How does a small protein grip a surface made of flat aromatic rings, aliphatic side chains and scattered polar groups? Our site, on an IscR-family DNA-binding transcriptional regulator from Micromonosporaceae, is part helix and part loop. It sets tryptophans, prolines and leucines beside histidines, a glutamine and a serine, so a binder must cover nonpolar surface while accommodating groups that would otherwise bond to water.

Here is the target: MAGNSRLTVAVHALCWLALAQRHGHTGLTSDQIAASLDSNPAAVRRALGPLRDAGMVAAGLGPGGGWSLCTPATGITLAEVYAAVEPGPVFALHPHQPRQDCPVGYGIAPVLDDIYDRVGRAVAGELSRRTIADVLDTVLRRHPLPVPWAGVPAPRDS

And here is our starting minibinder, 75 residues long: MSEEEREREAEFRINSPIVYVKVMGVSPLSKKNLLMFKEYLEELKEIAKSYPGLEHKIPSIEELIRKVEEEIKKA

In silico complex, binder last:
């Protein structure tokens, strides 16, 4: 199992949308974003759909319409992205209610619920420390864009 | 730095503009920036020739050069 990559794909896509905005593009299609992920546009749409529903991105009109940021990358925390793409708790309780006629079956879910709630808050707390802009800037500081785009957001003289 | 490290760096340098252009395209770069990019791509092509493991990248670099040349004609 590849583990939980939904957050990673969403953050990757949002970083490209942020970079596109910096470089004067109105948006990017799912196909364009998928090229960087070495993936397919359906996977990109699955990742971006929840972010659109949460108001972080918009899909453009017409065939081949692109995605764009609705909220500045400086204002999108990883916690907000995580909440949108991974609704529900980090850990699930039993899929079926256990026997209620013994102490463990009766009592374990509330105990675990409290523990899992604390874990969820710790995850959200850590993810709140970084924005999409922070992630992108860290990437570009370590791995500058190729010439002529290195350190230059958008071409100014056409 | 080892030869393996140099090859990995060269591969990254070659792949970066290929991926960037797949995502973003070459426009709207200025003519000055397009000429600068073309010179950089010519350098990358020579680097790709220096490593047998990277020669397969040369067609992709040449395709980028053609795209840039087309944009220079428009600019």
């Amino acid at each position: 199992m590849a583990g939980n990559s939904r957050l990673t794909v969403a953050v990757h896509a949002l970083c490209w949308l942020a970079l596109a905005q910096r470089h004067g593009h109105t948006g990017l299609t799912s196909d364009q974003i998928a090229a960087s992920l070495d993936s397919n546009p359906a996977a990109v749409r699955r990742a971006l759909g929840p972010l659109r529903d949460a108001g972080m991105v918009a899909a453009g009109l017409g065939p081949g319409g692109g995605w764009s940021l609705c909220t500045p990358a400086t204002g999108i925390t990883l916690a907000e992205v995580y909440a949108a793409v991974e609704p529900g708790p980090v850990f699930a309780l039993h899929p079926h209610q256990p026997r209620q006629d013994c102490p463990v079956g009766y009592g374990i879910a509330p105990v675990l619920d409290d523990i899992y709630d604390r874990v969820g808050r710790a995850v959200a707390g850590e993810l709140s420390r970084r924005t999409i802009a922070d992630v992108l800037d860290t990437v570009l500081r370590r791995h500058p864009l190729p010439v002529p785009w290195a350190g230059v957001p958008a071409p100014r003289d056409s | 730095m080892s030869e393996e490290e140099r090859e990995r760096e060269a591969e990254f340098r070659i792949n970066s503009p290929i991926v960037y252009v797949k995502v973003m395209g070459v426009s709207p770069l200025s003519k000055k920036n397009l000429l600068m990019f073309k010179e950089y791509l010519e350098e990358l092509k020579e680097i790709a020739k220096s490593y047998p493991g990277l020669e397969h990248k040369i067609p992709s670099i040449e395709e980028l050069i053609r795209k840039v040349e087309e944009e220079i004609k428009k600019a």

Every structure and binding outcome we will discuss is a computer prediction rather than a measurement. A script picks the mutations, and each candidate is built on and compared with the baseline, the best design so far. Mutated residues always belong to the binder, and the residues they touch belong to the target.

## Candidate 1

We begin with tyrosine 20 to valine in the first helix and tyrosine 40 to histidine in the second. Tyr20 lies against the target's Trp16, His23, Leu145 and Trp149, hydrogen bonding to His23 and Trp149. Tyr40 touches Val147.

The pair is predicted to strengthen binding, and it becomes our baseline. Val20 gives up the hydrogen bonds and sits against Pro146 and Trp149, while His40 keeps Val147. The binder's Val21 and Met24 now reach Trp149 too, although some contacts elsewhere disappear. Perhaps the smaller residue lets its neighbours gather around that tryptophan, but we cannot credit either mutation alone.

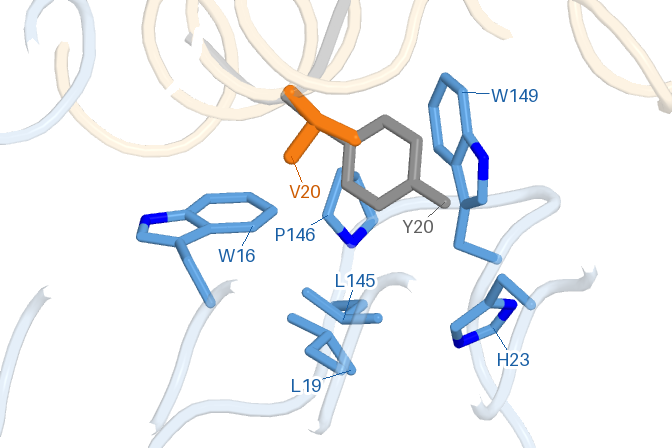
Tyrosine 20 (gray) to valine (orange), with target residues in blue, including Trp16, His23, Pro146 and Trp149. The close-ups each come from a single predicted structure, whose polar contacts are dashed; the text counts only contacts that most of the models share.

## Candidate 2

Now take proline 17 to aspartate and phenylalanine 37 to leucine. Pro17, in the first helix, meets the target's Pro146; Phe37, in the second, meets Pro148 and Trp149.

This candidate ranks far lower. Asp17 still reaches Pro146, but Leu37 finds no stable partner. Losing an aromatic face and placing a charge against a nonpolar ring could both be costly.

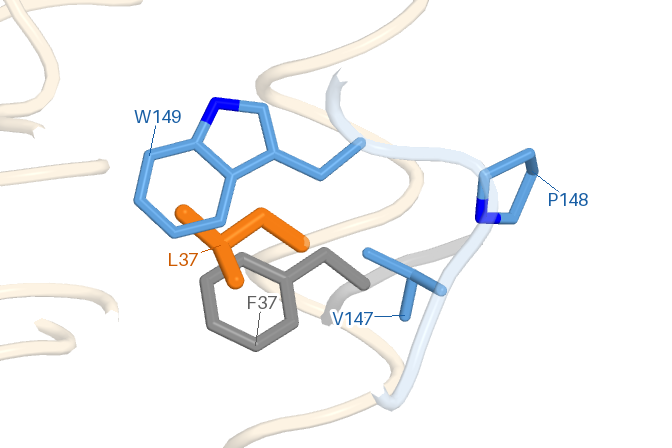
Phenylalanine 37 to leucine, beside target Val147, Pro148 and Trp149.

## Candidate 3

Within the first helix, we change proline 17 to histidine and valine 19 to isoleucine. The original residues touch the target's Pro146 and Ser36, respectively.

Binding is predicted to weaken sharply. His17 keeps Pro146, but Ile19 only grazes Ala35, and the binder's Val23 also loses Ser36. The added bulk may disturb how this helix sits on the target.

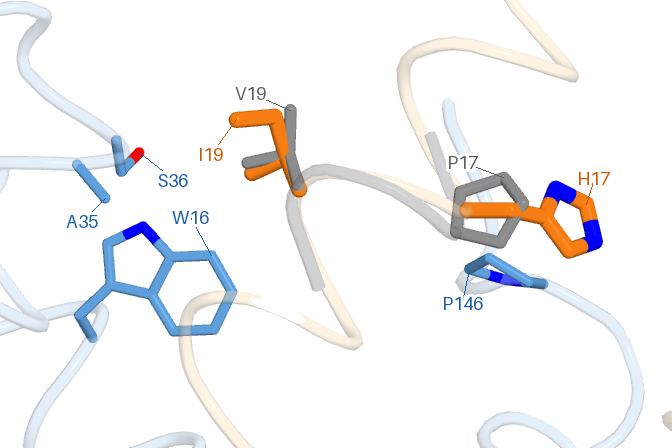
Valine 19 to isoleucine and proline 17 to histidine, with target Trp16, Ala35, Ser36 and Pro146.

## Candidate 4

Consider valine 23 to phenylalanine with leucine 29 to alanine. Val23, in the first helix, nestles against the target's Trp16, Leu28 and Ser36, and its backbone hydrogen bonds to Gln32. Leu29, in the binder's loop, touches Pro148 and Trp149.

The result ranks far below the baseline. The binder cannot be placed reliably, so we have no new contacts to interpret. Crowding at 23 and a gap at 29 are only guesses.

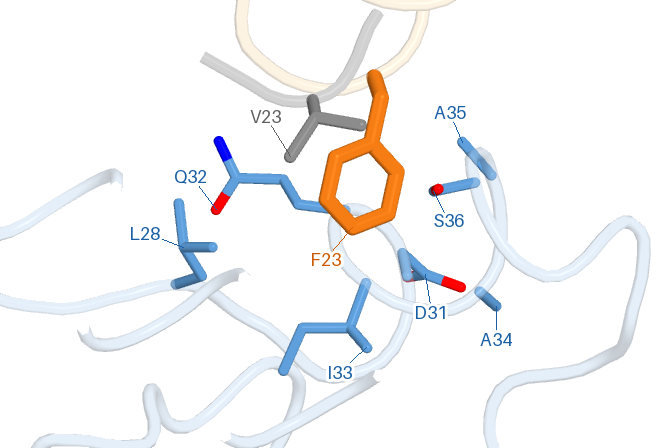
Valine 23 to phenylalanine, overlaid on the baseline pose near target Leu28, Gln32 and Ser36.

## Candidate 5

Here we pair valine 20 to tyrosine with asparagine 33 to glycine. Val20 contacts the target's Pro146 and Trp149; Asn33, in the second helix, contacts Pro148.

Together they are predicted to weaken binding greatly. Tyr20 recovers its hydrogen bonds, yet the binder's Val21 and Met24 lose Trp149, and Gly33 hardly reaches Pro148. Tyrosine may keep its neighbours from the tryptophan, though glycine could also destabilize its helix.

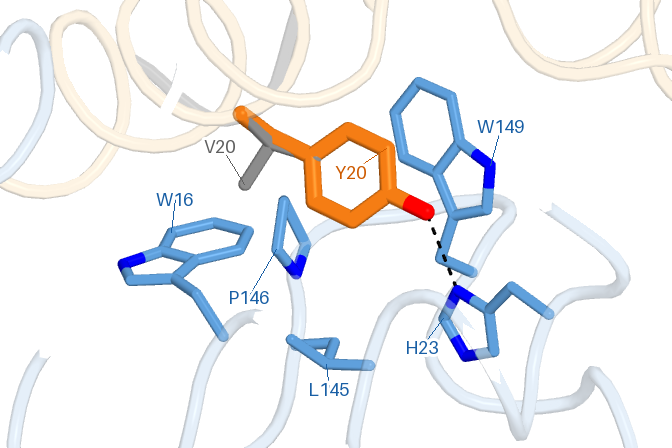
Valine 20 to tyrosine, among target Trp16, His23, Leu145, Pro146 and Trp149.

## Candidate 6

What about valine 20 to phenylalanine and lysine 22 to methionine? Val20 rests on the target's Pro146 and Trp149, while Lys22, in the same helix, just brushes Gln32 and Ala35.

This one ranks much lower. Phe20 adds Trp16 and Leu145, and Met22 settles against Ala35, but the binder's Met24 loses Trp149 and its Val23 loses Leu28. A ring at 20 may make its contacts at its neighbours' expense, even without a hydroxyl.

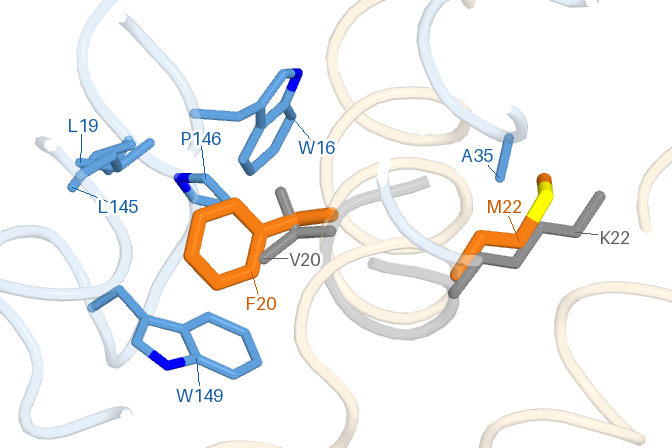
Valine 20 to phenylalanine and lysine 22 to methionine, near target Trp16, Ala35, Leu145 and Trp149.

## Candidate 7

Next come leucine 29 to tyrosine and histidine 40 to tyrosine. Leu29 lies against the target's Pro148 and Trp149, and His40 against Val147.

Predicted binding weakens substantially. Both tyrosines keep those partners, with Tyr29 adding a hydrogen bond to His23 and Tyr40 adding contact with Pro146. Meanwhile, the binder's Val20, Val23 and Pro28 lose Pro146, Leu28 and His25, respectively. Making room for the larger rings may compromise the surrounding fit.

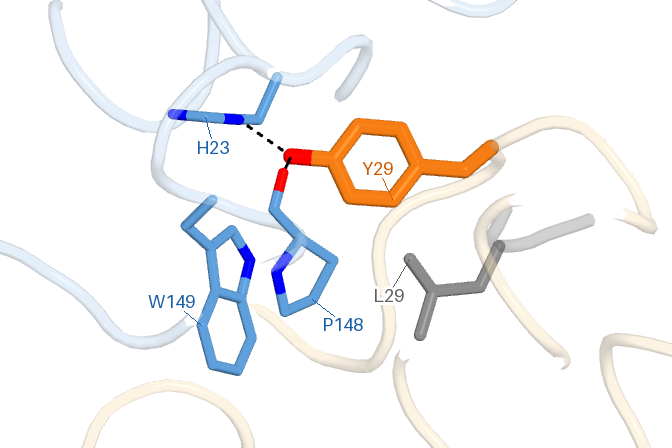
Leucine 29 to tyrosine, with target His23, Pro148 and Trp149.

## Candidate 8

We now combine proline 17 to histidine with valine 20 to tyrosine. Both baseline residues touch the target's Pro146, and Val20 also touches Trp149.

The combination ranks far lower. His17 stays on Pro146, while Tyr20 meets Trp16 and Trp149 and hydrogen bonds to His23. The binder's Met36 loses Val147, and its Met24 again loses Trp149. That suggests the same difficulty with a ring at 20, although replacing the proline may contribute.

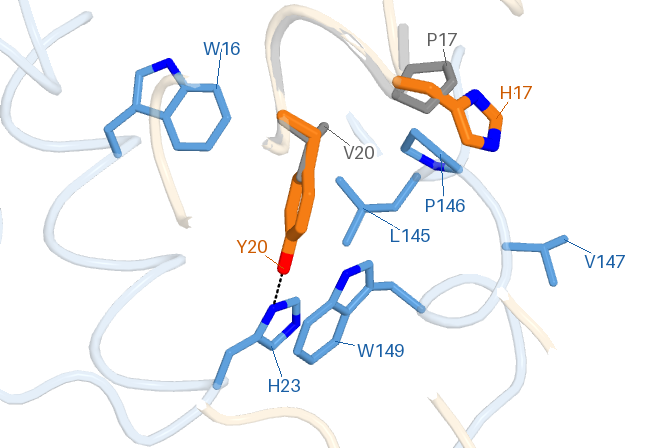
Valine 20 to tyrosine and proline 17 to histidine, near target Trp16, His23, Pro146 and Trp149.

## Candidate 9

Suppose we change proline 17 to alanine and leucine 29 to methionine. Pro17 covers the target's Pro146, and Leu29 covers Pro148 and Trp149.

These mutations are predicted to weaken binding markedly. Ala17 makes no lasting contact, and Met29 retains only Trp149. The binder's Val20 also loses Pro146, and its Phe37 loses Pro148. A looser hold on the target's prolines is a plausible explanation.

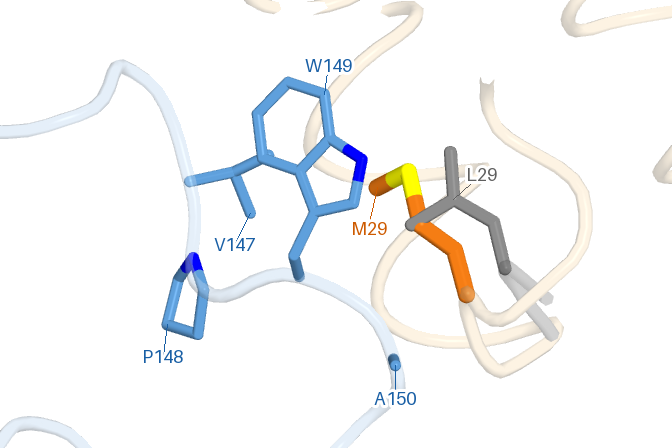
Leucine 29 to methionine, alongside target Val147, Pro148, Trp149 and Ala150.

## Candidate 10

Two neighbours change here: valine 19 to phenylalanine and valine 20 to tyrosine. Val19 touches the target's Ser36, and Val20 touches Pro146 and Trp149.

Against the baseline, this ranks much lower. Phe19 spreads across Trp16, Ala35 and Ser36, and Tyr20 regains its original partners, hydrogen bonding to His23. However, the binder's Val21 loses Trp149, and its Val23 loses Leu28 and Ser36. Large rings again seem to displace smaller neighbours.

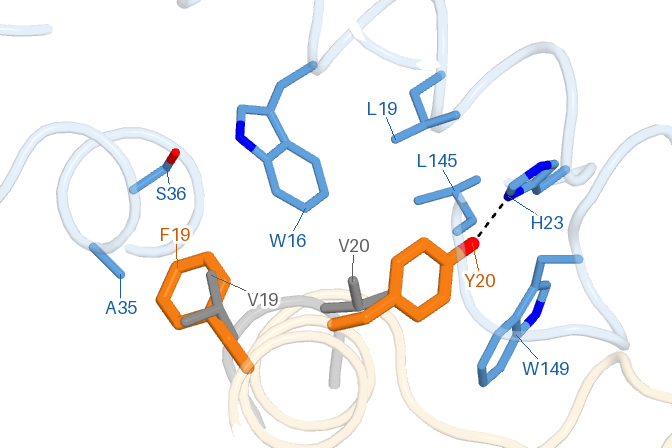
Valine 20 to tyrosine and valine 19 to phenylalanine, with target Trp16, His23, Ser36 and Trp149.

## Candidate 11

Further along the first helix, we try valine 21 to isoleucine and methionine 24 to phenylalanine. Val21 touches the target's Trp149, while Met24 reaches among Trp16, Ala20, His23, His25 and Trp149.

Binding is predicted to weaken greatly, and no dependable arrangement of the complex emerges. A rigid ring might fit less well than flexible methionine, but there are no contacts to test that idea.

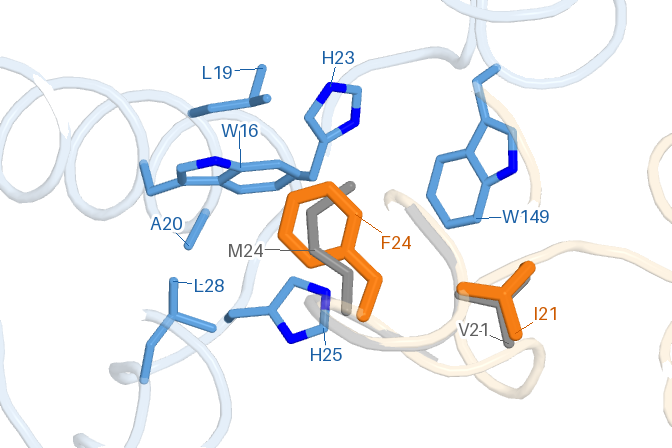
Methionine 24 to phenylalanine and valine 21 to isoleucine, near target Trp16, His23, His25 and Trp149.

## Candidate 12

On the second helix, we make methionine 36 to leucine and histidine 40 to phenylalanine our mutations. Both original residues contact the target's Val147, and Met36 also contacts Pro148.

The design ranks far lower. Leu36 only skims Val147, and Phe40 meets Pro146 instead. Shorter, branched leucine may lack the reach to cover this loop, though the change at 40 could matter as much.

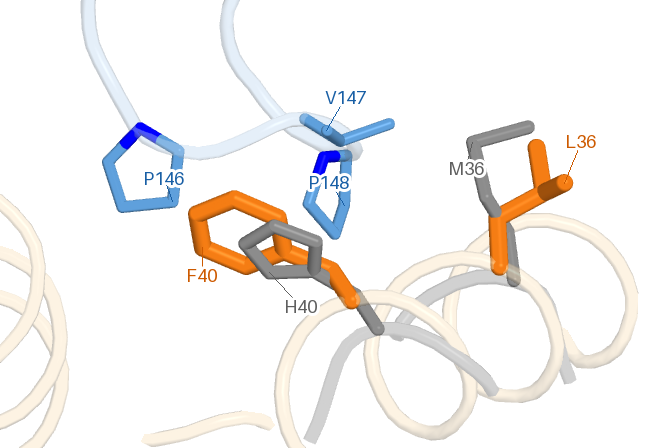
Methionine 36 to leucine and histidine 40 to phenylalanine, beside target Pro146, Val147 and Pro148.

## Candidate 13

This candidate carries methionine 24 to phenylalanine and glycine 25 to asparagine. Met24 sits among the target's Trp16, Ala20, His23, His25 and Trp149; Gly25, in the binder's loop, lightly touches Trp149.

The prediction is for much weaker binding. Phe24 keeps methionine's partners and adds Leu19, and Asn25 still grazes Trp149. Yet the binder shifts, its Val23 losing Ser36 and its Pro28 losing His25. Either the ring's bulk or the loss of glycine's backbone freedom could drive that movement.

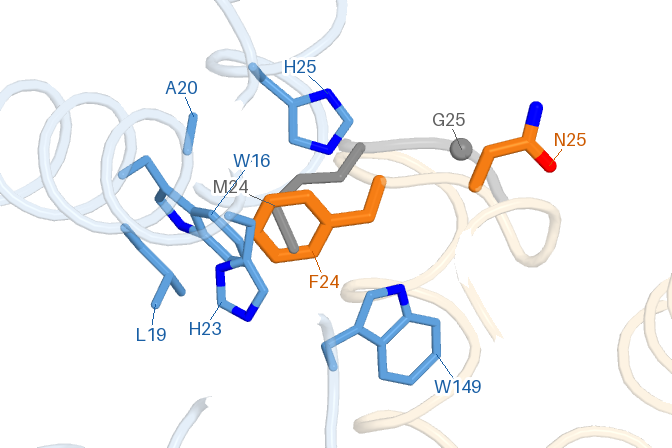
Methionine 24 to phenylalanine and glycine 25 to asparagine, with target Trp16, Leu19, His23 and Trp149.

## Candidate 14

Now consider methionine 24 to valine and leucine 29 to alanine. Met24 links the target's Trp16, Ala20, His23 and His25 with Trp149, while Leu29 meets Pro148 and Trp149.

This pair ranks far below the baseline. The binder's position is too uncertain for contacts to explain why, but shortening both side chains plausibly leaves Trp149 poorly covered.

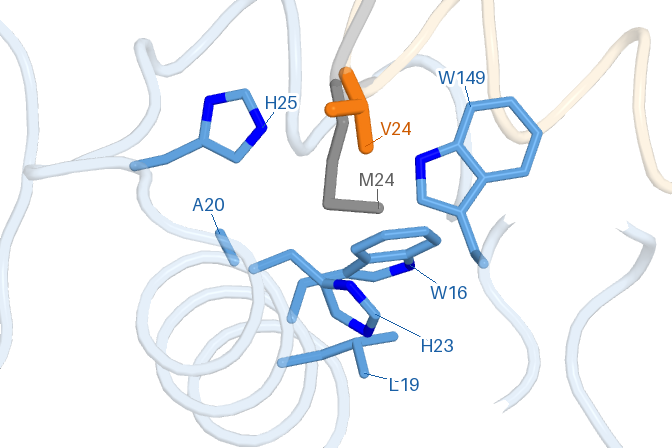
Methionine 24 to valine, overlaid on the baseline pose near target Trp16, Ala20, His23 and Trp149.

## Candidate 15

We turn to proline 28 to alanine and asparagine 33 to glutamine. Pro28, in the binder's loop, touches the target's His25, and Asn33 touches Pro148.

The candidate ranks higher, so both mutations enter the baseline. Ala28 only brushes His23 and His25, while Gln33 keeps Pro148. These contacts do not explain the gain. Alanine might relax the loop, and glutamine generally suits a helix better than asparagine, but neither effect is isolated.

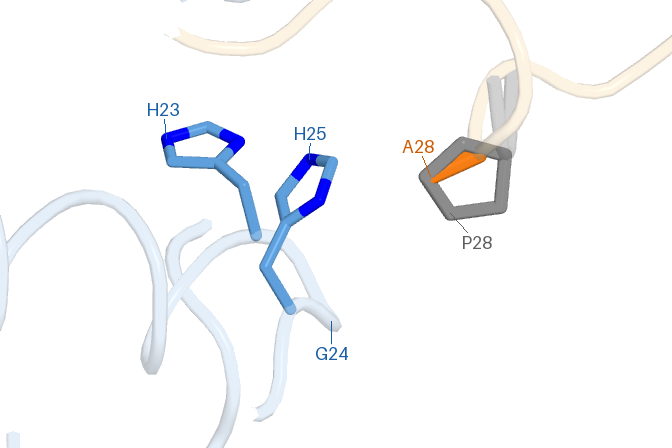
Proline 28 to alanine, beside target His23, Gly24 and His25.

## Candidate 16

Take valine 23 to isoleucine with alanine 28 to glycine. Val23 contacts the target's Trp16, Leu28, Gln32 and Ser36, with a backbone hydrogen bond to Gln32. Ala28 sits at the fringe of His23 and His25.

The changes are predicted to weaken binding. Ile23 preserves valine's interactions, but the binder's Val19 loses Ser36, and Gly28 has no consistent partner. The extra carbon may nudge the helix, or glycine may make the loop too mobile.

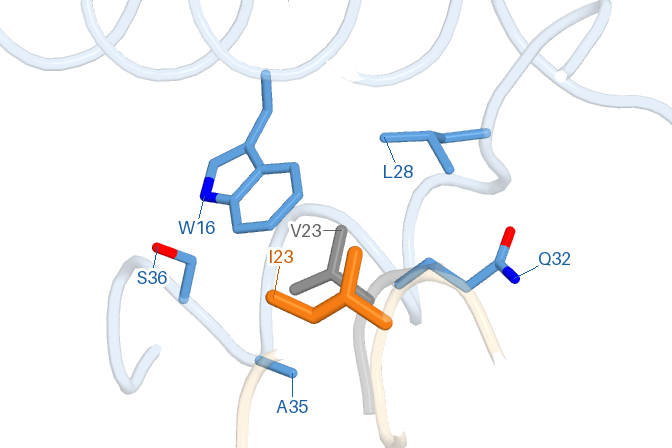
Valine 23 to isoleucine, among target Trp16, Leu28, Gln32, Ala35 and Ser36.

## Candidate 17

Here the mutations are serine 16 to valine and proline 17 to valine. Both original residues lie in the first helix, against the target's Pro146.

This design ranks much lower. Both valines still meet Pro146, and the binder's Phe12 gains His143, but its Val21 loses Trp149 and its His40 loses Val147. A local change in shape may be unsettling the wider interface.

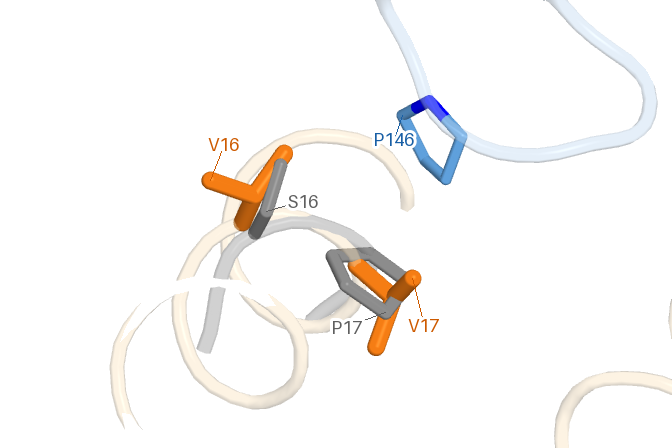
Proline 17 to valine and serine 16 to valine, beside target Pro146.

## What the target asks of a binder

Our best design is candidate 15, which ranks far higher than the start and has a confidently predicted interface. It carries tyrosine 20 to valine, proline 28 to alanine, asparagine 33 to glutamine and tyrosine 40 to histidine.

Here is its sequence: MSEEEREREAEFRINSPIVVVKVMGVSALSKKQLLMFKEHLEELKEIAKSYPGLEHKIPSIEELIRKVEEEIKKA

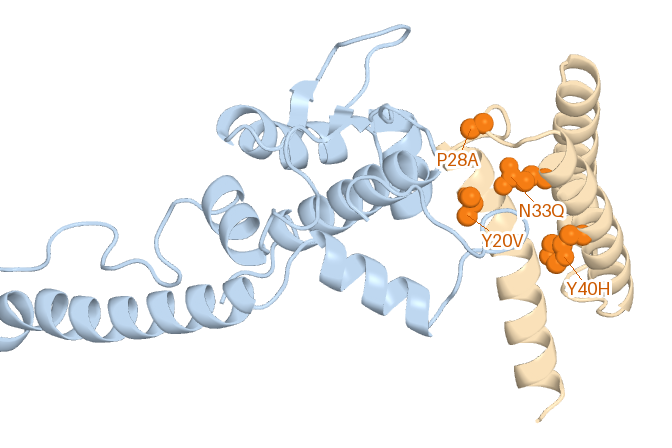
The whole final complex, with the target pale blue, the binder pale orange and side chains that differ from the start as orange spheres.

Because mutations come in pairs, our lessons about single positions are inferences. On the binder's first helix, the predictions favor compact valines at 19, 20, 21 and 23, with flexible Met24 spanning the target's Trp16 and Trp149. Ser16 and Pro17 meet the target's Pro146, and Val23 supplies a backbone hydrogen bond to its Gln32.

Along the target's loop from Val147 to Trp149, they favor nonpolar cover from the binder's Leu29, Met36 and aromatic Phe37, supported by Gln33 and His40, with a small alanine at 28 on the edge of the interface.

They argue against replacing Pro17, trimming Met24, Leu29 or Phe37, and putting aromatic rings at 19, 20, 23 or 24. Above all, they favor side chains that fit together around the target's Trp149 and nearby prolines over a large residue that gains contacts or hydrogen bonds while its neighbours lose their hold.